# Designing a minibinder against UPF0147 protein ENN26_00125

The target was UPF0147 protein ENN26_00125 from Thermofilum adornatum.

Target sequence: MGEVVPQIKNAIELLKQIADDRGVPRNIRRVATESIEVLMNPEMTPGLKAATVISKLDEISMDPNTPLFARTKIWQIVSLLEQVKD

Starting binder: PSLAERLRRAIEAGDLEALASFPSDEEMKEPMAGRLRIYARRALRSGSEEDIRKARRQAESALEHLEYIEANQ

In silico complex, binder last:
């Protein structure tokens, strides 16, 4: 359970792009930052990390105020995290 | 008809079964189809207005993206 999960590593990289993008609304950048913190939490299994972040990201992907370019990146991240199993 | 047109027609008709069987990620190469199918299947199982609303919102979100992709082909 301490091994690196490539899908989580890649998800963190994409989330950082959202978190650092000033063209993304502040509330969405905050969700990205919080998601990174979840994915880096050593007290959670990879599957729990992924499920928690997927739930957060689904909510903002349904939000009409989320710009299209952010939604595309969000769906890419969700796709990566769906591959994570315990 | 294009994937965007098929999705638009399903949304306008309120056709949850069409949404639940929307083309796979492999067929359209886009991960949003999986999210849409999950929400559509949930709405079919529960029948609740909340789940139907969420499925419609996922479908509308996906349609906007698909229209962008098709416009840039």

All structures and binding effects described here were computed, not measured.

## Candidate 1

Mutating binder serine 61 to aspartate was expected to hurt. The serine had hydrogen-bonded to the target's Arg71 and Ser61 backbone, and no reliable complex emerged without it. Aspartate might have paired with the arginine, but it cannot donate a hydrogen bond as a hydroxyl can.

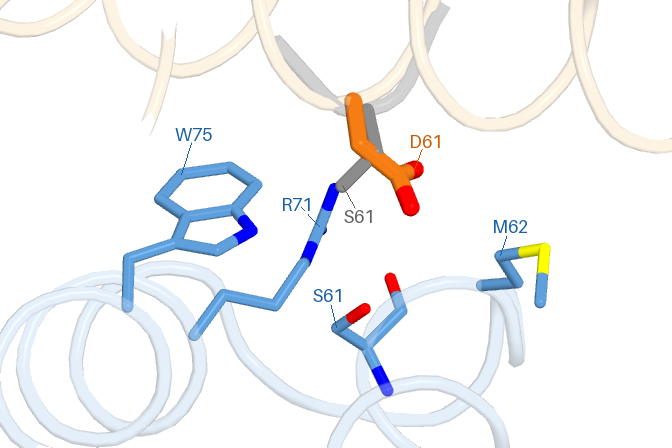
Serine 61 to aspartate, overlaid on the parent's pose near target Ser61 and Arg71, with the old side chain gray, the new one orange and target residues blue. Only one of the repeated predictions is pictured each time, with dashes for its possible hydrogen bonds; the description keeps to bonds found in a majority of the models.

## Candidate 2

Four binder mutations came together: glutamate 12 to arginine, proline 31 to alanine, isoleucine 52 to valine and histidine 65 to phenylalanine. Predicted affinity was much higher, and this became the parent sequence.

Positions 12 and 52 made no steady target contact either way. Ala31 kept the proline's contact with target Trp75 but lost Ser79. Phe65 reached target Thr72 as well as Trp75, which binder Arg35 now also touched. Better nonpolar packing around the tryptophan was a plausible cause, though no single mutation could be credited.

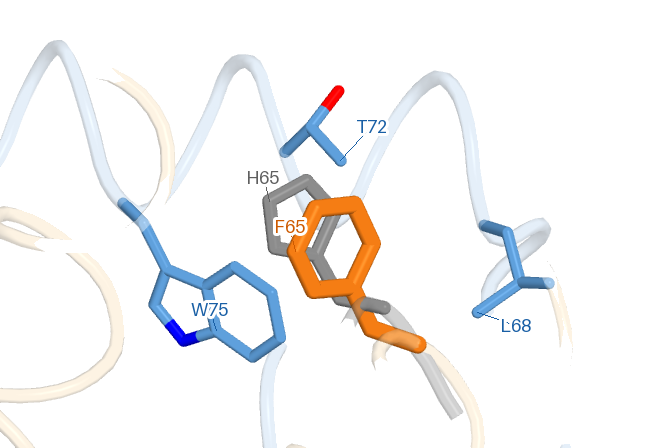
Histidine 65 to phenylalanine, beside target Leu68, Thr72 and Trp75.

## Candidate 3

Changing binder tyrosine 39 to methionine was predicted to diminish binding sharply. The tyrosine, on helix 3, had lain against target Asp58 and hydrogen-bonded to it. Methionine lacks both ring and hydroxyl, but with no dependable pose, the cause remained uncertain.

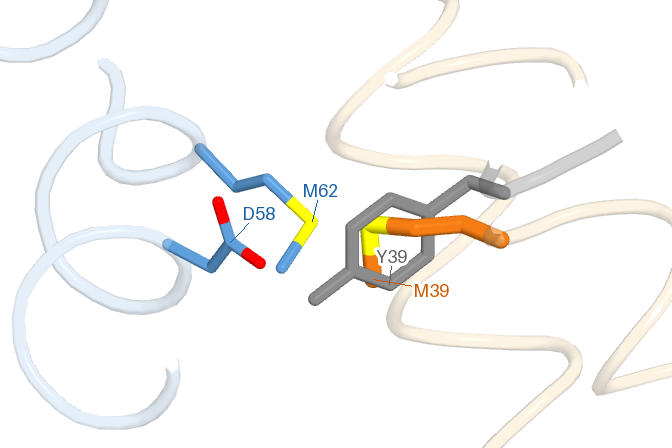
Tyrosine 39 to methionine, overlaid on the parent's pose near target Asp58 and Met62.

## Candidate 4

With binder alanine 31 mutated to asparagine, the candidate underperformed badly in silico. Alanine's methyl group had rested on target Trp75, whereas the variant could not be placed with confidence. A larger, polar amide may have fitted poorly so close to the ring.

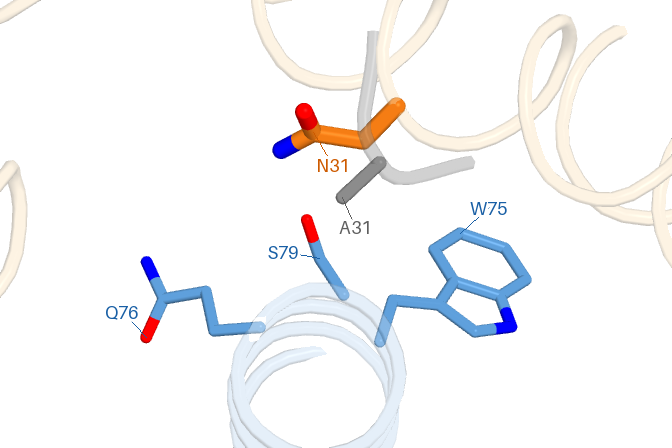
Alanine 31 to asparagine, beside target Trp75, Gln76 and Ser79.

## Candidate 5

Binder glutamine 58 to phenylalanine gave what was expected to be a weaker binder. This helix 4 glutamine had touched target Met62 and hydrogen-bonded to target Ser61. The ring kept Met62 and reached Trp75, but the hydrogen bond disappeared, as did binder Arg35's contact with Trp75. Perhaps the rigid ring disturbed its neighbours.

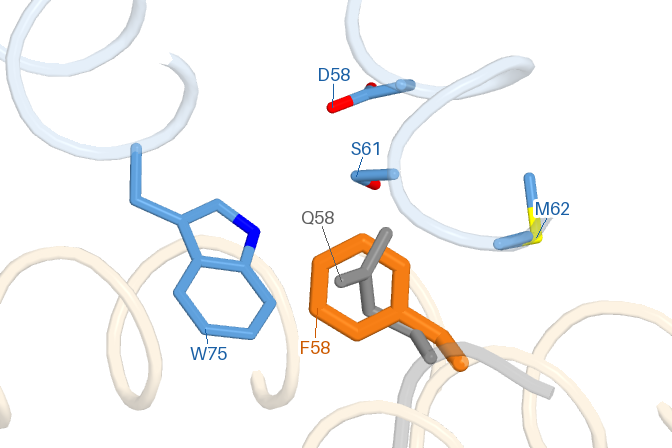
Glutamine 58 to phenylalanine, among target Ser61, Met62 and Trp75.

## Candidate 6

This candidate changed binder methionine 32 to asparagine, arginine 35 to glutamine, arginine 57 to lysine and glutamate 64 to isoleucine. Together they were expected to hurt greatly, and no credible complex formed.

In the parent sequence, Met32 and Arg57 had leaned on target Trp75 and Met62, respectively. Arg35 had formed salt bridges with target Asp58 and Glu82, and Glu64 with target Arg71. Neutral replacements cannot keep such pairings, which probably contributed.

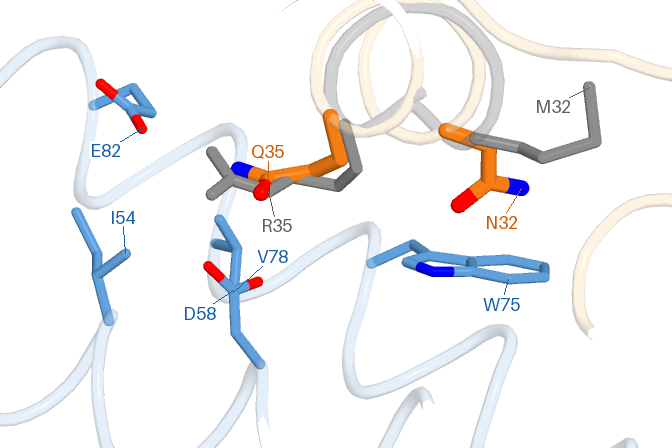
Arginine 35 to glutamine and methionine 32 to asparagine, overlaid on the parent's pose near target Asp58, Trp75 and Glu82.

## Candidate 7

Mutating binder glutamine 58 to methionine was predicted to boost binding, and the change was carried forward. Methionine gave up the hydrogen bond to target Ser61 but lay against target Asp58 as well as Met62. The bond was apparently dispensable, and a flexible nonpolar chain seemed to fit better than phenylalanine's ring.

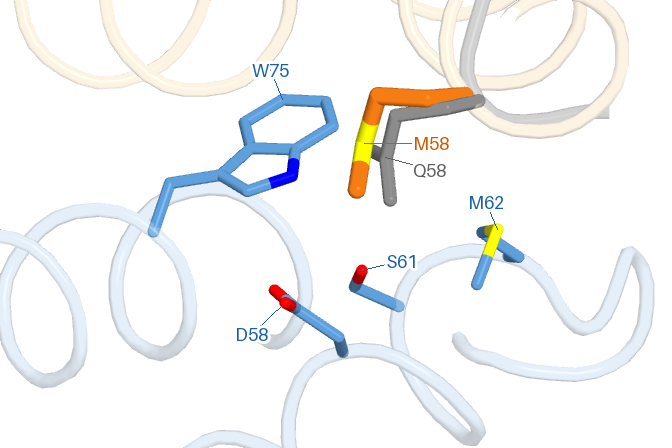
Glutamine 58 to methionine, among target Asp58, Ser61 and Met62.

## Candidate 8

Binder tyrosine 39 to leucine outperformed the parent sequence in silico and replaced it. Leucine lost the hydrogen bond to target Asp58 and only grazed that residue and Met62. Binder Lys54, however, now lay against both and formed a salt bridge with Asp58. Binder Met58 left those residues, and Arg35 left target Trp75.

The compact leucine may have made room for the lysine, although the contacts did not explain why methionine had fared so differently here.

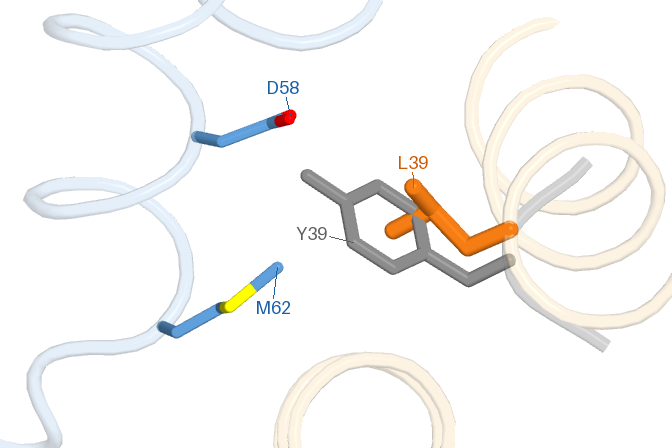
Tyrosine 39 to leucine, near target Asp58 and Met62.

## Candidate 9

Binder arginine 35 to phenylalanine, lysine 54 to tyrosine, serine 61 to valine and phenylalanine 65 to threonine were combined. Predicted affinity was far lower, with no trustworthy pose. The set removed both positive charges paired with target Asp58, the hydroxyl bonded to target Arg71 and the ring covering target Thr72 and Trp75. Any of these losses could have mattered.

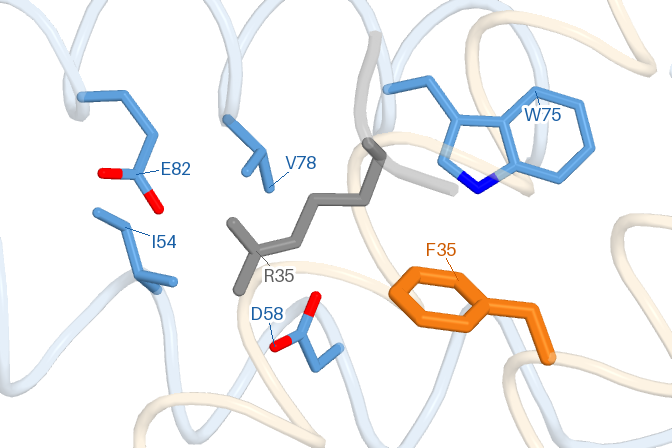
Arginine 35 to phenylalanine, overlaid on the parent's pose near target Asp58, Val78 and Glu82.

## Candidate 10

Next came binder arginine 42 to glutamate, alanine 62 to leucine, phenylalanine 65 to leucine and tyrosine 68 to lysine. The result was expected to be a much weaker binder, and its placement was uncertain.

Arg42 had paired with target Glu82, which a glutamate would likely repel. Position 62, which had just brushed target Trp75, gained bulk, while Phe65 and Tyr68 lost the rings that had met target Trp75 and Leu68, respectively. These effects could not be separated.

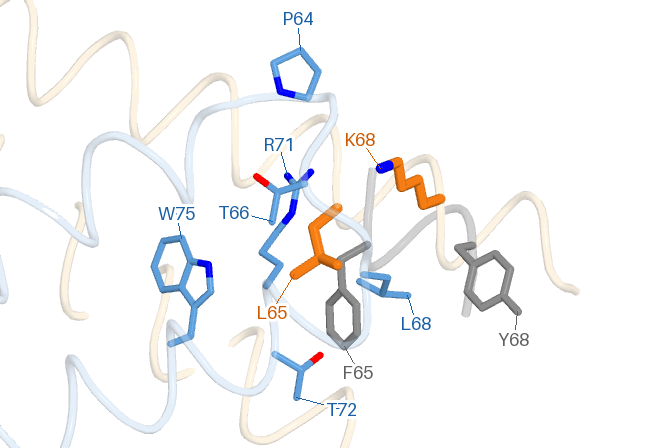
Phenylalanine 65 to leucine and tyrosine 68 to lysine, near target Leu68, Thr72 and Trp75.

## Candidate 11

Changing binder alanine 31 to valine, methionine 32 to tryptophan, arginine 35 to histidine and phenylalanine 65 to isoleucine was predicted to diminish binding severely. No convincing complex remained. Positions 31, 32 and 65 had all touched target Trp75, so reshaping them together may have spoiled the fit. Histidine, short and mostly neutral, was also unlikely to sustain arginine's salt bridges.

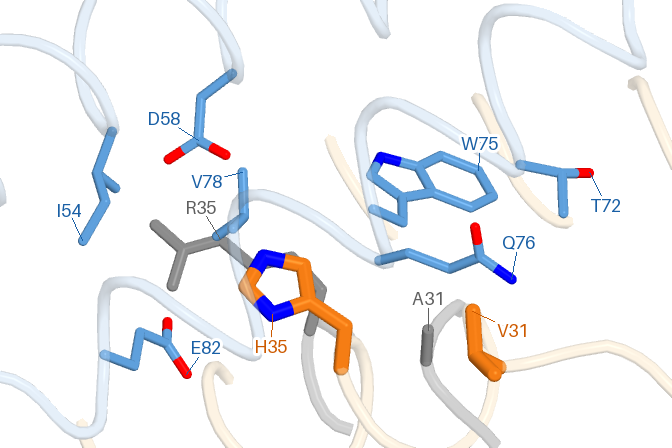
Arginine 35 to histidine and alanine 31 to valine, near target Asp58, Trp75 and Glu82.

## Candidate 12

Binder glutamate 64 to asparagine left predicted affinity about the same, and the parent sequence stayed. A hydrogen bond to target Arg71 replaced the salt bridge, and contact with target Leu68 was lost. A neutral polar partner seemed sufficient for this arginine.

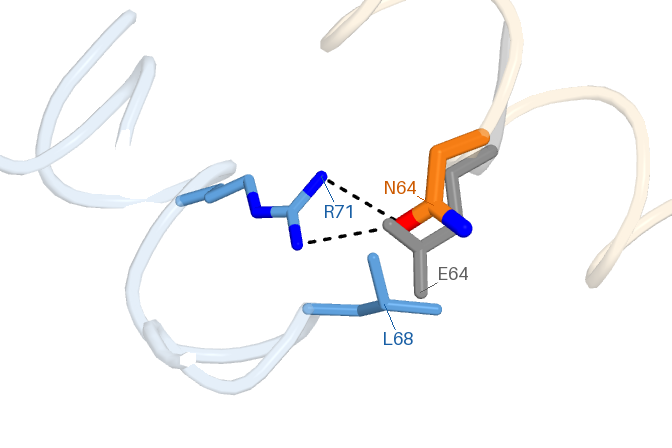
Glutamate 64 to asparagine, beside target Leu68 and Arg71.

## Candidate 13

Mutating binder leucine 39 to glutamine was expected to hurt substantially. Glutamine hydrogen-bonded to target Asp58, which leucine had scarcely touched, but binder Lys54 lost its packing and salt bridge there. Binder Met58 also shifted from target Trp75 to Met62, while Arg35 regained Trp75. The new hydrogen bond may have displaced a more valuable charge pair.

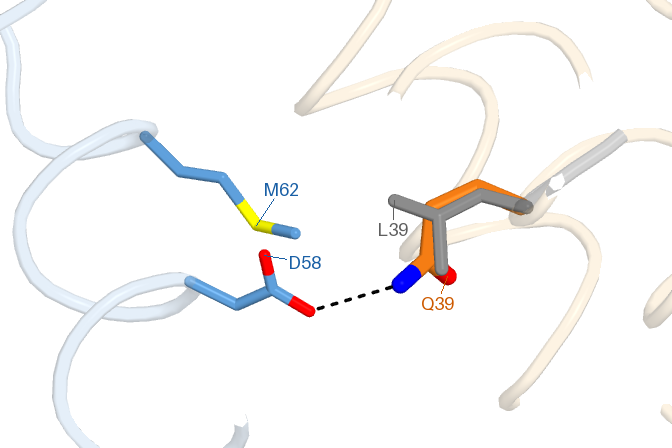
Leucine 39 to glutamine, near target Asp58 and Met62.

## Candidate 14

A candidate carrying binder methionine 32 to aspartate, arginine 35 to asparagine, isoleucine 38 to histidine and lysine 54 to valine underperformed heavily in silico. It found no reliable pose. It put a charge where methionine had met target Trp75, replaced the isoleucine resting on target Glu82, and removed both salt-bridge partners of target Asp58. Losing positive charge opposite these acids was one likely cost.

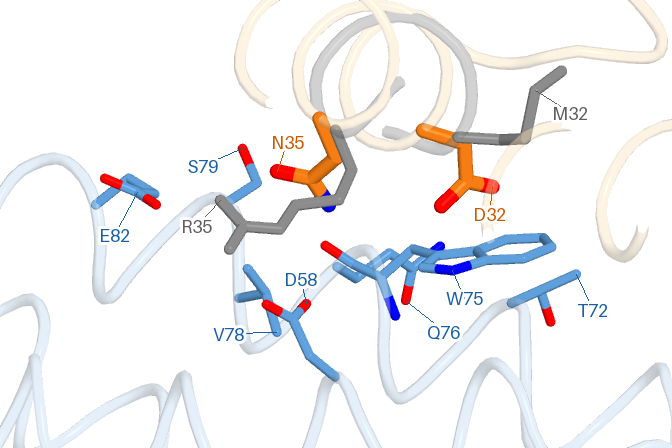
Arginine 35 to asparagine and methionine 32 to aspartate, overlaid on the parent's pose near target Asp58, Trp75 and Glu82.

## Candidate 15

For binder methionine 58 to phenylalanine, predicted affinity was much lower. Methionine had been resting on target Trp75, and the variant could not be confidently positioned. As in candidate 5, the site seemed to accommodate a rigid ring poorly.

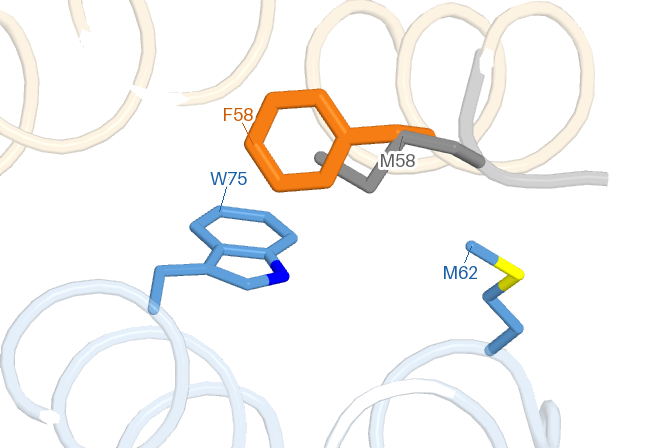
Methionine 58 to phenylalanine, near target Met62 and Trp75.

## Candidate 16

Binder alanine 31 to leucine was expected to make a far weaker binder. Alanine had nestled against target Trp75 and Gln76, and leucine yielded no dependable complex. Since polar asparagine had also fared badly, size was the likelier problem.

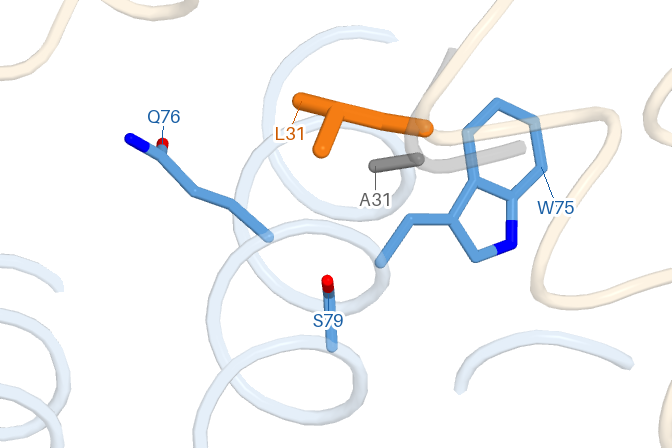
Alanine 31 to leucine, beside target Trp75 and Gln76.

## The final design

Candidate 8 was best overall, with a confidently modelled interface and much higher predicted affinity than the start. It retained Arg12, Ala31, Leu39, Val52, Met58 and Phe65.

Final binder: PSLAERLRRAIRAGDLEALASFPSDEEMKEAMAGRLRILARRALRSGSEEDVRKARRMAESALEFLEYIEANQ

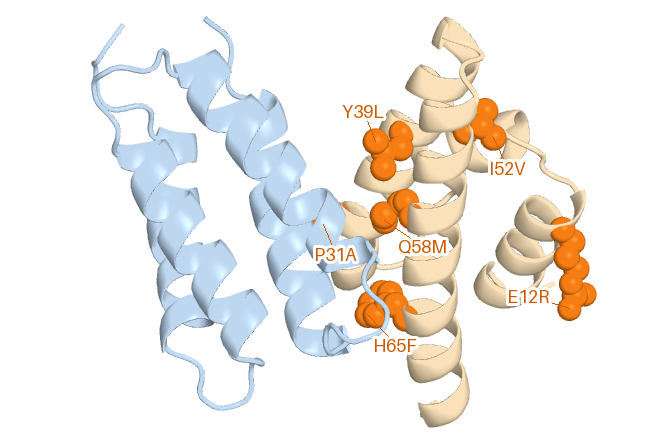
The final complex, with the target pale blue, the binder pale orange and side chains that differ from the start as orange spheres.

## What the target wants

The predictions favored nonpolar packing around target Trp75, supplied from binder helices 3 and 4 by a small Ala31, flexible Met32 and Met58, and aromatic Phe65. Binder Tyr68 covered target Leu68 nearby.

They also favored positive charges facing the target's acids: Arg35 and Lys54 at Asp58, Arg35 and Arg42 at Glu82, and Arg57 at Glu59. These positions, like 32, 65 and 68, were only changed in groups, so their individual importance remained uncertain. Opposite target Arg71, binder position 61 did better with serine than aspartate, while position 64 accepted glutamate or asparagine.

The predictions argued against enlarging Ala31, placing phenylalanine at 58, or using methionine or glutamine at 39. Leucine did best there, perhaps by leaving target Asp58 free for binder Lys54.